# Substitutions in a nanobody against a DUF5615 family PIN-like protein

The target was a bacterial DUF5615 family PIN-like protein with the sequence: MVRLLTDEHIPPGLNQGIVARLPGLDIIRVHDVGLRTADDETILEWAGANGYVVVTYDRNTFPGFAYTRMAAGQAMPGLLVVDDHLPLGQAIDELAIVAYCTDEGELENRVVFLPLRPSG

The starting nanobody was: EVQLVESGGGLVQAGGSLGLSCSASGLTVSIPVMGWYRQAPGKQREFVARILLVGITKYADTVKGRFTISRDNAKNTVYLQMNSLKPEDTAVYYCSSLLTISREYWGQGTLVTVSS

The two are predicted to dock like this:
């Protein structure tokens, strides 16, 4: 399973709900690793060094930093951008499916928006 | 009620090709995960391939490079193109659909026989 790092804006209830469905999932918060106030670039750098897929509500700026890392050949294990208008239960379901169905490294260099949409 | 219907099974000679399809009915929404499993006589069911709604694919090591999974999201249909078939690929192939991690649906299976 992929390993998840949630940013400061992801509510604790989302992490708790995912763990309830996937008890073996490695999911941590930026708070748990001393990154509560870190900027997006610092979070992505830490996630790259430690093999974590970042989970964020920030569709406006976070994807740009992820794309910049990929263009520079820097480690980017994945970015999951959750629509902050999703009901919490649906966000938990979407993230649980992604985590359950993907192995470590499978989201490398990918920015995935949730809810899941057809890839064309 | 969600129903999965597989088709395309049959007898084929080693080195040949066969295409499987599976259509899901009873849903008005796209299925997040669709996949294929297989069970040979006297063996446990094993993973073959799966595809996410966003197109990310995974294959068992034993089929990589020979099998291709694809899907038609508008029809809730998943396909498995099997090339370079071996006698070891002989099995009943089952379609699966995962709506949530607790809502998984299975087809009845379609038999694939690969003769040497």
């Amino acid at each position: 399973m992929v390993r998840l790092l949630t940013d400061e804006h992801i509510p604790p209830g989302l992490n708790q709900g995912i763990v309830a469905r996937l008890p073996g999932l490695d999911i941590i918060r930026v708070h748990d690793v001393g990154l509560r106030t870190a900027d997006d670039e610092t979070i992505l750098e830490w996630a790259g060094a430690n093999g974590y897929v970042v989970v964020t509500y920030d569709r406006n700026t976070f994807p740009g930093f992820a794309y910049t890392r990929m263009a520079a050949g820097q480690a980017m294990p994945g970015l999951l951008v959750v629509d902050d208008h999703l009901p919490l239960g649906q966000a938990i379901d979407e993230l649980a499916i992604v985590a359950y169905c993907t192995d470590e490294g499978e989201l490398e260099n990918r920015v995935v928006f949730l809810p899941l949409r057809p890839s064309g | 009620e969600v129903q999965l219907v597989e088709s395309g099974g049959g007898l084929v000679q080693a080195g040949g090709s066969l295409g499987l399809s599976c259509s899901a009915s009873g849903l008005t929404v796209s299925i997040p995960v669709m996949g294929w499993y297989r069970q040979a006589p006297g063996k446990q069911r094993e993973f073959v391939a799966r595809i996410l709604l966003v197109g990310i694919t995974k294959y068992a090591d034993t089929v990589k490079g020979r099998f291709t999974i694809s899907r038609d999201n508008a029809k809730n249909t998943v396909y498995l193109q099997m090339n370079s078939l071996k006698p070891e690929d002989t099995a009943v192939y089952y379609c699966s659909s995962l709506l949530t991690i607790s809502r998984e649906y299975w087809g009845q299976g379609t038999l694939v026989t690969v003769s040497s």

Residues are numbered sequentially along each chain, without an antibody numbering scheme. All structures and binding outcomes here were computed, and none was measured.

The site comprised a target helix bearing Ile97, Tyr100 and Cys101, the charged Asp103, Glu106 and Arg110, and the Leu116–Pro118 loop. The binder's CDR1 and CDR3 lay against the helix, while CDR2 reached all three regions.

## Round 1: Ser30Asp/Leu53Ile

Binder Ser30, in CDR1, had no steady contact, while Leu53, in CDR2, rested on target Leu116, Arg117 and Pro118. Modelled with the target, Ser30Asp/Leu53Ile was seemingly a stronger binder, and it became the best design so far. Ile53 kept those partners and Asp30 grazed target Pro118. This comparison alone could credit neither substitution.

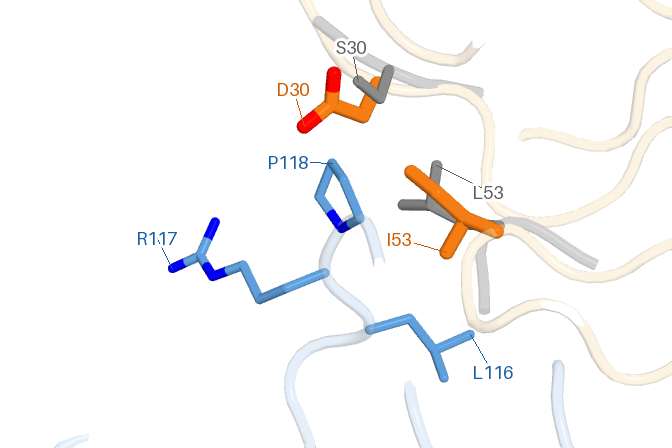
Ser30Asp/Leu53Ile near target Leu116, Arg117 and Pro118, with old side chains gray, new ones orange and target residues blue. Throughout, dashed lines are the polar contacts of just the one model drawn; the text counts only contacts that most of the models share.

## Round 2: Val54Gly

Binder Val54, in CDR2, touched target Leu116 and made a backbone hydrogen bond to Ser119. Val54Gly performed far worse in prediction than the best design so far. Glycine only brushed target Arg117 and Ser119, and neighbouring contacts shifted. Removing the side chain probably uncovered Leu116 and loosened CDR2.

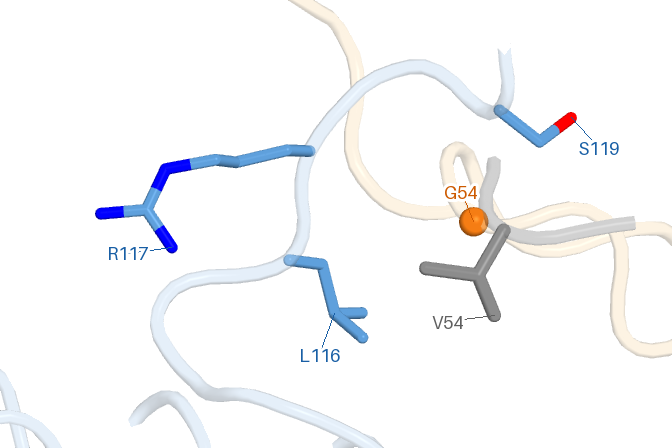
Val54Gly with target Leu116, Arg117 and Ser119.

## Round 3: Ile53Glu

Binder Ile53 lay along target Leu116, Arg117 and Pro118. With Ile53Glu, predicted binding appeared greatly diminished. No reliable pose emerged. Despite the nearby arginine, this largely nonpolar surface probably could not repay the cost of stripping water from a carboxylate.

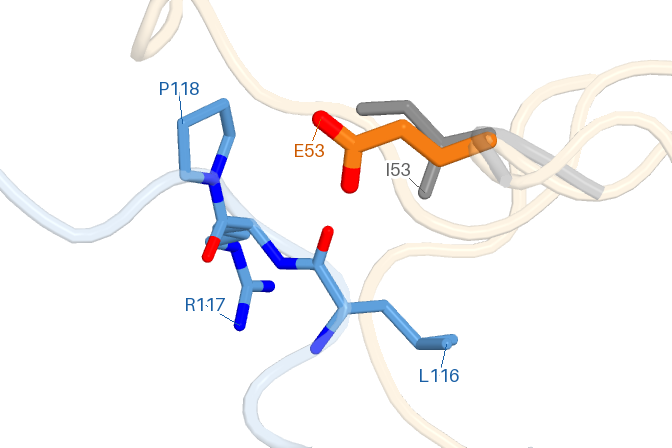
Ile53Glu with target Leu116, Arg117 and Pro118.

## Round 4: Leu52Asn

Binder Leu52, in CDR2, only skimmed target Cys101 and Thr102. Leu52Asn lost much of the predicted affinity. The complex could not be modelled with confidence. Such light contacts hardly explained this, although leucine may have supported the shape of CDR2.

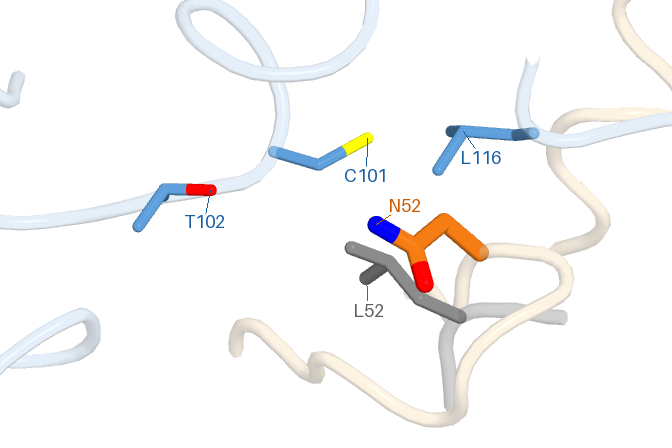
Leu52Asn with target Cys101, Thr102 and Leu116.

## Round 5: Gly55Pro

Binder Gly55, in CDR2, lightly touched target Ser119. The computed binding of Gly55Pro was on par with that of the best design so far, which was retained. Proline made the same faint contact, suggesting that the loop tolerated a stiffer backbone here.

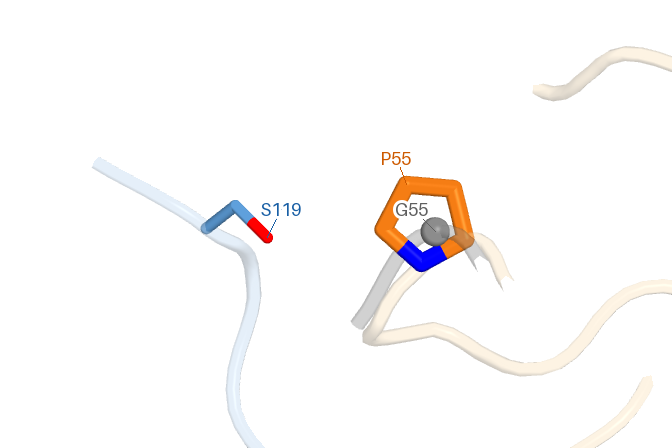
Gly55Pro with target Ser119.

## Round 6: Leu98Met

Binder Leu98, in CDR3, leaned on target Tyr100. In the model, Leu98Met was seemingly a stronger binder, and it was carried forward. Methionine kept that contact, while binder Arg50 settled against target Cys101 and lost its salt bridge to Glu106. The flexible, unbranched side chain may have fitted the helix more closely.

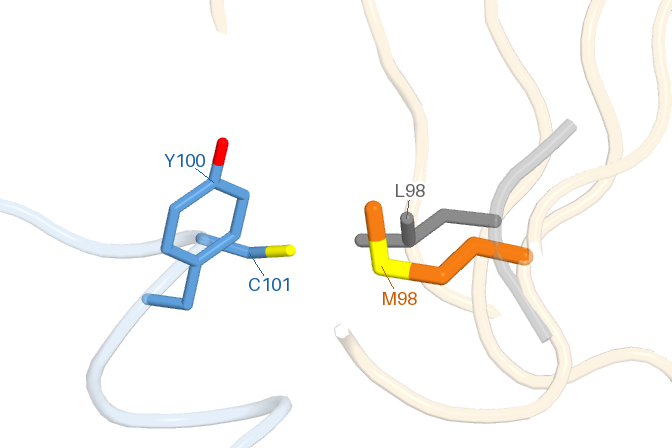
Leu98Met with target Tyr100 and Cys101.

## Round 7: Leu99Asp

Binder Leu99, in CDR3, made only glancing contact with target Ile97. Leu99Asp was predicted to perform far worse than the best design so far. It gave no dependable pose. A charge here may have disturbed the nonpolar packing that shaped CDR3.

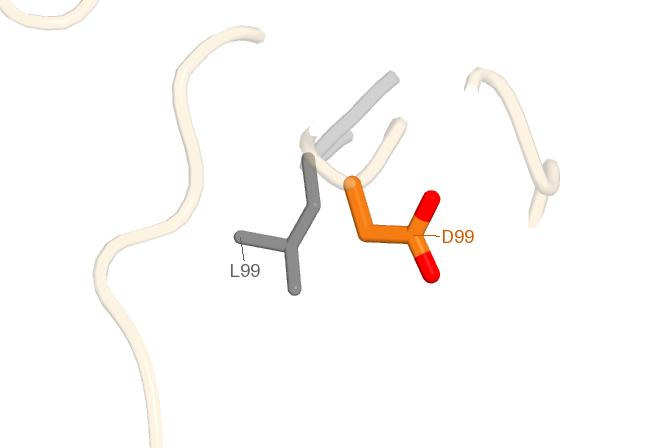
Leu99Asp, with no target residue close enough to be drawn.

## Round 8: Val54Tyr

Binder Val54 sat against target Leu116. In the presence of Val54Tyr, modelled binding appeared much weaker. Tyrosine reached target Val112 as well, but binder Ile53 and Asn73 lost target Pro118, and binder Ile101 lost target Arg21. The ring probably displaced its neighbours. Together with the glycine result, this suggested a space suited to valine's size.

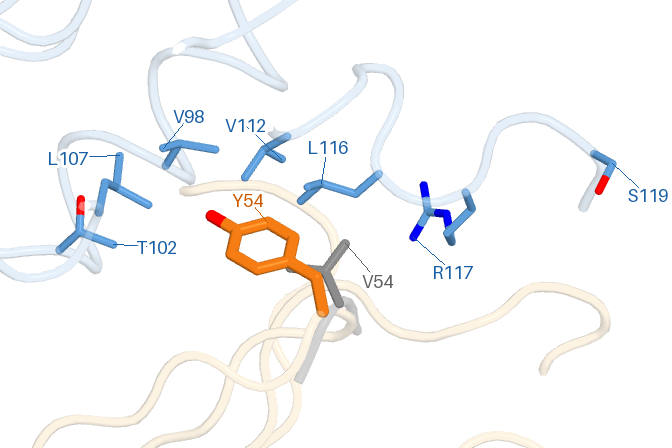
Val54Tyr with target Val112, Leu116 and surrounding residues.

## Round 9: Ile101Asp

Binder Ile101, in CDR3, nestled among target Arg21, Leu22, Ala96, Ile97 and Tyr100. The Ile101Asp variant suffered a large loss of predicted affinity. Aspartate held no steady contact, and binder Thr100 lost target Asp93. A short, charged side chain was presumably unable to occupy this mostly hydrophobic patch.

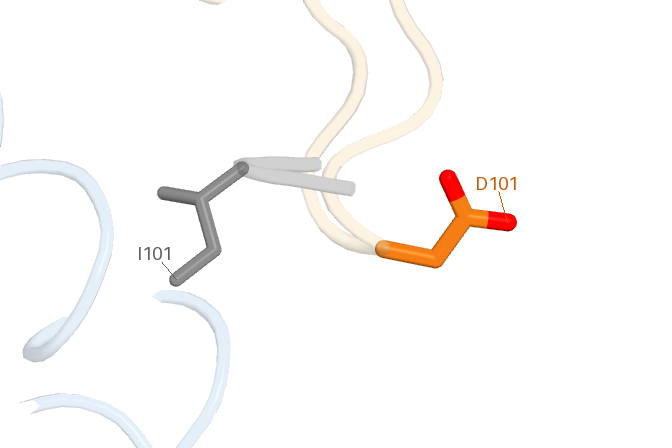
Ile101Asp, with the old binder laid onto the new pose and no target residue close enough to be drawn.

## Round 10: Leu99Ala

Binder Leu99 lay at the fringe of target Ile97. Computed binding of Leu99Ala was weaker than that of the best design so far. Alanine still grazed Ile97, but binder Asp30 and Thr100 lost target Pro118 and Asp93, respectively. Leucine's bulk may have braced the surrounding loops, with its removal less damaging than adding a charge.

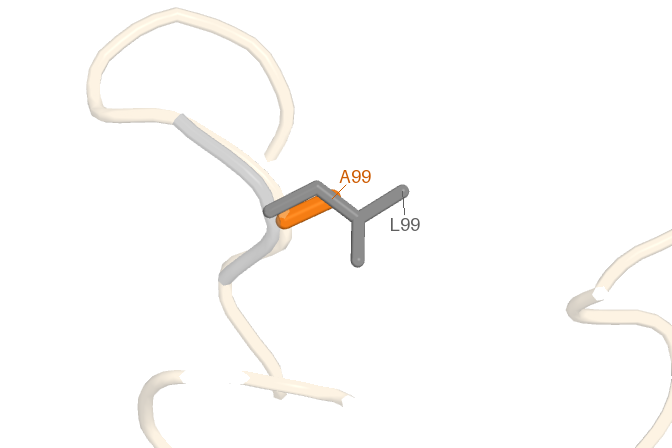
Leu99Ala, with no target residue close enough to be drawn.

## Round 11: Ile101Pro

Binder Ile101 bridged target Arg21 and Leu22 and the helix carrying Ile97 and Tyr100. Ile101Pro was modelled as a far weaker binder. Proline scarcely reached Ile97 and Tyr100, and three binder residues lost target Pro118, although binder Arg50 regained its salt bridge. Nonpolar character alone seemed insufficient without isoleucine's reach and backbone freedom.

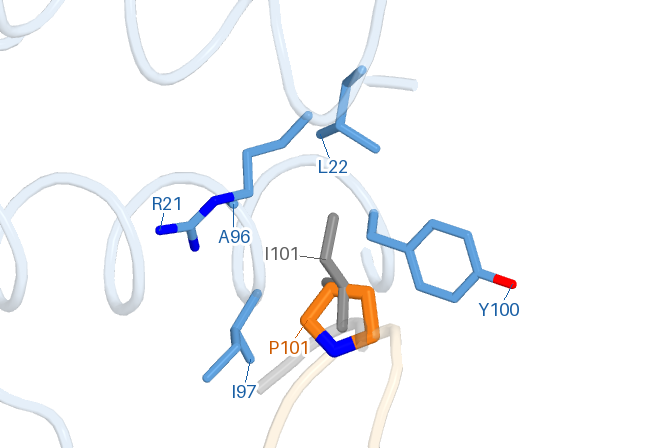
Ile101Pro with target Arg21, Leu22, Ala96, Ile97 and Tyr100.

## Round 12: Pro32Tyr/Lys58His

Binder Pro32, in CDR1, rested on target Ile97, and binder Lys58, in CDR2, formed a salt bridge with target Asp103. Pro32Tyr/Lys58His fared far worse in prediction than the best design so far. No trustworthy pose was found. Tyrosine may have crowded the helix, but the two effects could not be separated.

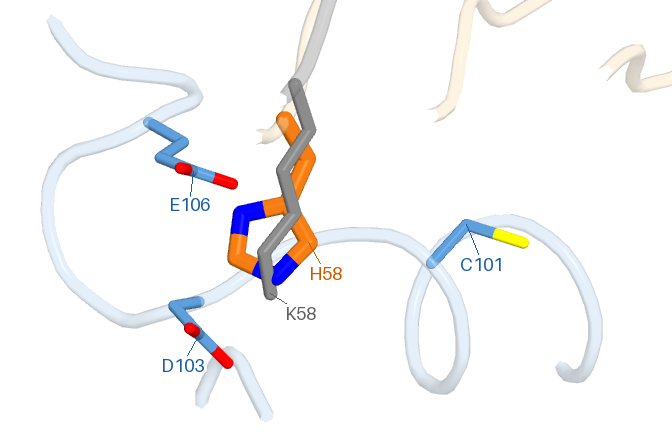
The Lys58His substitution with target Cys101, Asp103 and Glu106.

## Round 13: Ile53Leu

Binder Ile53 contacted target Leu116, Arg117 and Pro118. With Ile53Leu, which restored the original residue, predicted binding appeared sharply diminished. Leucine touched the same three residues and binder Arg50 regained target Glu106, so the contacts did not explain the loss. The reversal isolated isoleucine's value in this design, perhaps because branching near the backbone steadied CDR2.

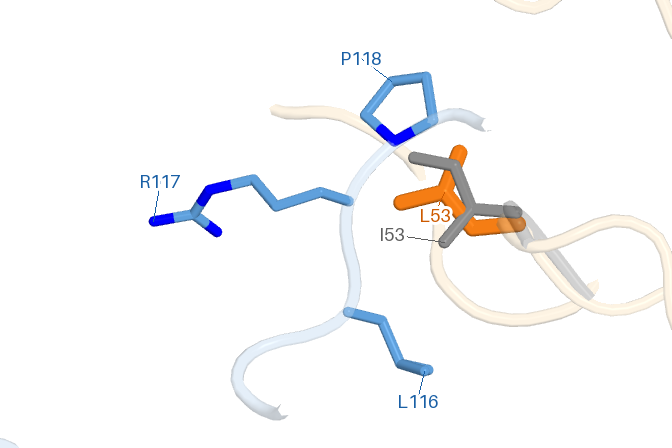
Ile53Leu with target Leu116, Arg117 and Pro118.

## Round 14: Asp30Thr/Pro32Val

Binder Asp30 touched target Pro118, and binder Pro32 touched target Ile97. Asp30Thr/Pro32Val lost predicted affinity. Both contacts survived, and Thr30 added a backbone hydrogen bond to target Arg117, but binder Ile53 lost Arg117 and binder Asn73 lost Pro118. The new polar contacts apparently did not offset lost packing, though neither substitution could be blamed alone.

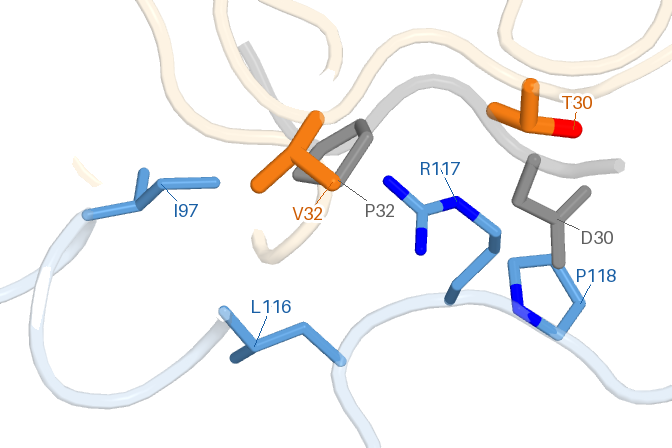
Asp30Thr/Pro32Val with target Ile97, Leu116, Arg117 and Pro118.

## Round 15: Lys58Ser

Binder Lys58 was paired with target Asp103. The predicted binding of Lys58Ser was stronger than that of the best design so far, which it replaced. Serine exchanged the salt bridge for a hydrogen bond to target Glu106, and binder Met98 gained target Cys101. Salt bridges near solvent often contribute little, and the shorter side chain may have allowed a closer approach.

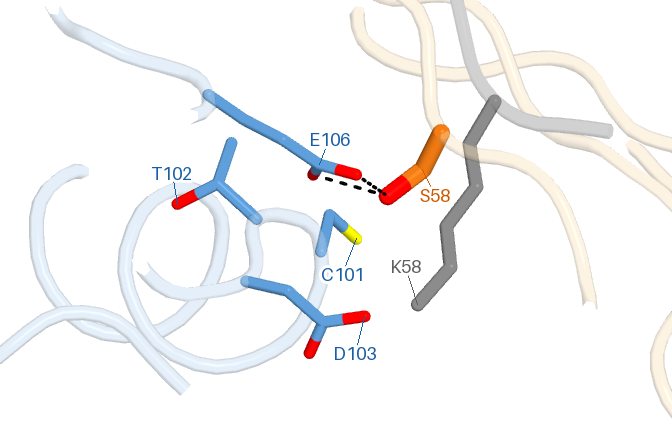
Lys58Ser with target Cys101, Thr102, Asp103 and Glu106.

## Round 16: Pro32Gly

Binder Pro32 lay against target Ile97. In the modelled complex, Pro32Gly was seemingly a much weaker binder. Glycine made no lasting contact, and binder Ile101 lost target Arg21 and Leu22. Proline probably supplied both a compact nonpolar surface and rigidity in CDR1.

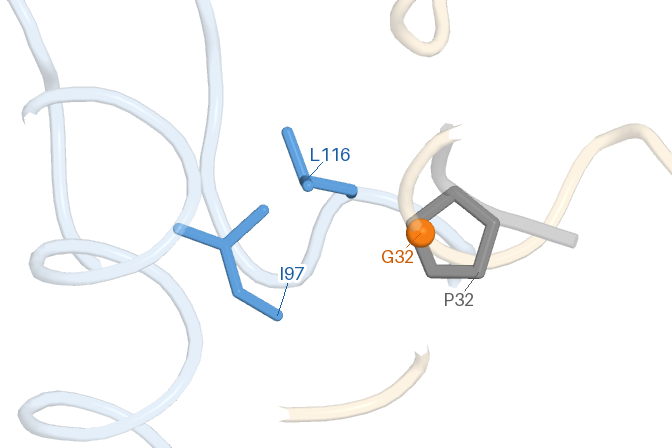
Pro32Gly with target Ile97 and Leu116.

## Round 17: Leu99Phe/Ser102Thr

In the binder's CDR3, Leu99 brushed target Ile97 and Ser102 had no steady partner. Leu99Phe/Ser102Thr was computed to perform on par with the best design so far and was not adopted. Contacts were essentially unchanged. Although the substitutions came together, the result fitted a preference for hydrophobic bulk at binder position 99.

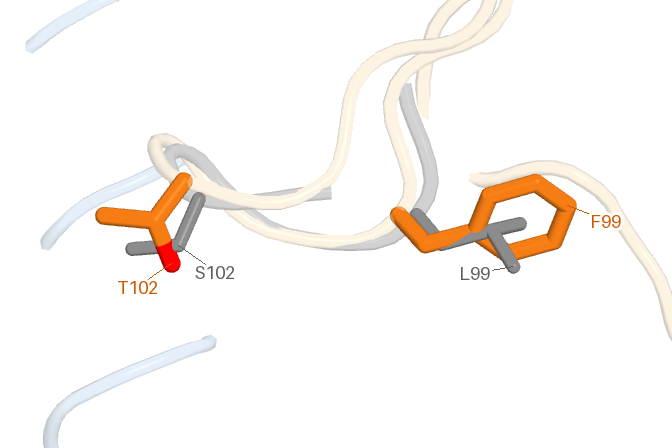
Leu99Phe/Ser102Thr, with no target residue close enough to be drawn.

## Round 18: Ile56Tyr

Binder Ile56, in CDR2, pressed against target Arg110. With Ile56Tyr, predicted binding appeared greatly reduced. Tyrosine still met Arg110, but binder Met98 lost target Cys101. The larger ring may have pushed the binder away from the helix.

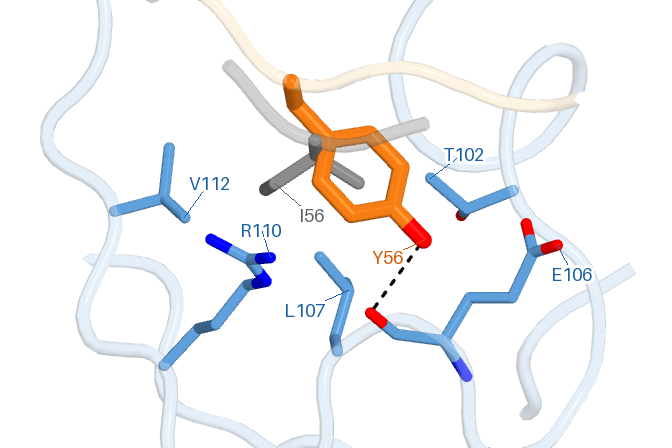
Ile56Tyr with target Arg110, Glu106 and neighbouring residues.

## What the predictions favor

The best design overall came from round 15 and carried Ser30Asp/Leu53Ile/Lys58Ser/Leu98Met. Its interface was modelled confidently, and it was predicted to bind far better than the starting nanobody.

Its sequence was: EVQLVESGGGLVQAGGSLGLSCSASGLTVDIPVMGWYRQAPGKQREFVARILIVGITSYADTVKGRFTISRDNAKNTVYLQMNSLKPEDTAVYYCSSMLTISREYWGQGTLVTVSS

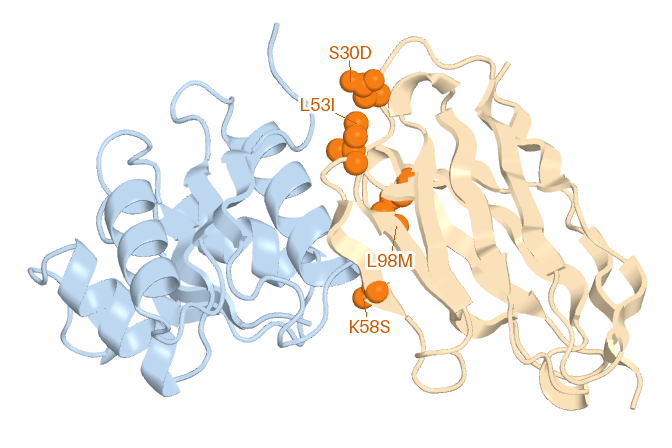
The final complex, with the target pale blue, the binder pale orange and side chains that differ from the start as orange spheres.

The predictions favored closely fitted nonpolar side chains on two target surfaces. Around the helix, these were binder Ile101 in the patch formed by Leu22, Ala96, Ile97 and Tyr100, binder Pro32 on Ile97, and binder Met98 on Tyr100 and Cys101. Along the target's Leu116 loop, they were binder Ile53 and Val54, with Ile56 nearby on target Arg110.

Binder positions 52 and 99 seemed to need hydrophobic bulk despite their light contacts. At position 58, a small hydrogen-bonding residue facing target Glu106 was preferred to lysine. Binder Arg50 kept its hydrogen bond to the backbone of target Cys101, but its salt bridge appeared dispensable.

The predictions disfavored acidic residues at binder positions 53, 99 and 101, glycine at 32 and 54, tyrosine at 54 and 56, proline at 101, and even leucine at 53.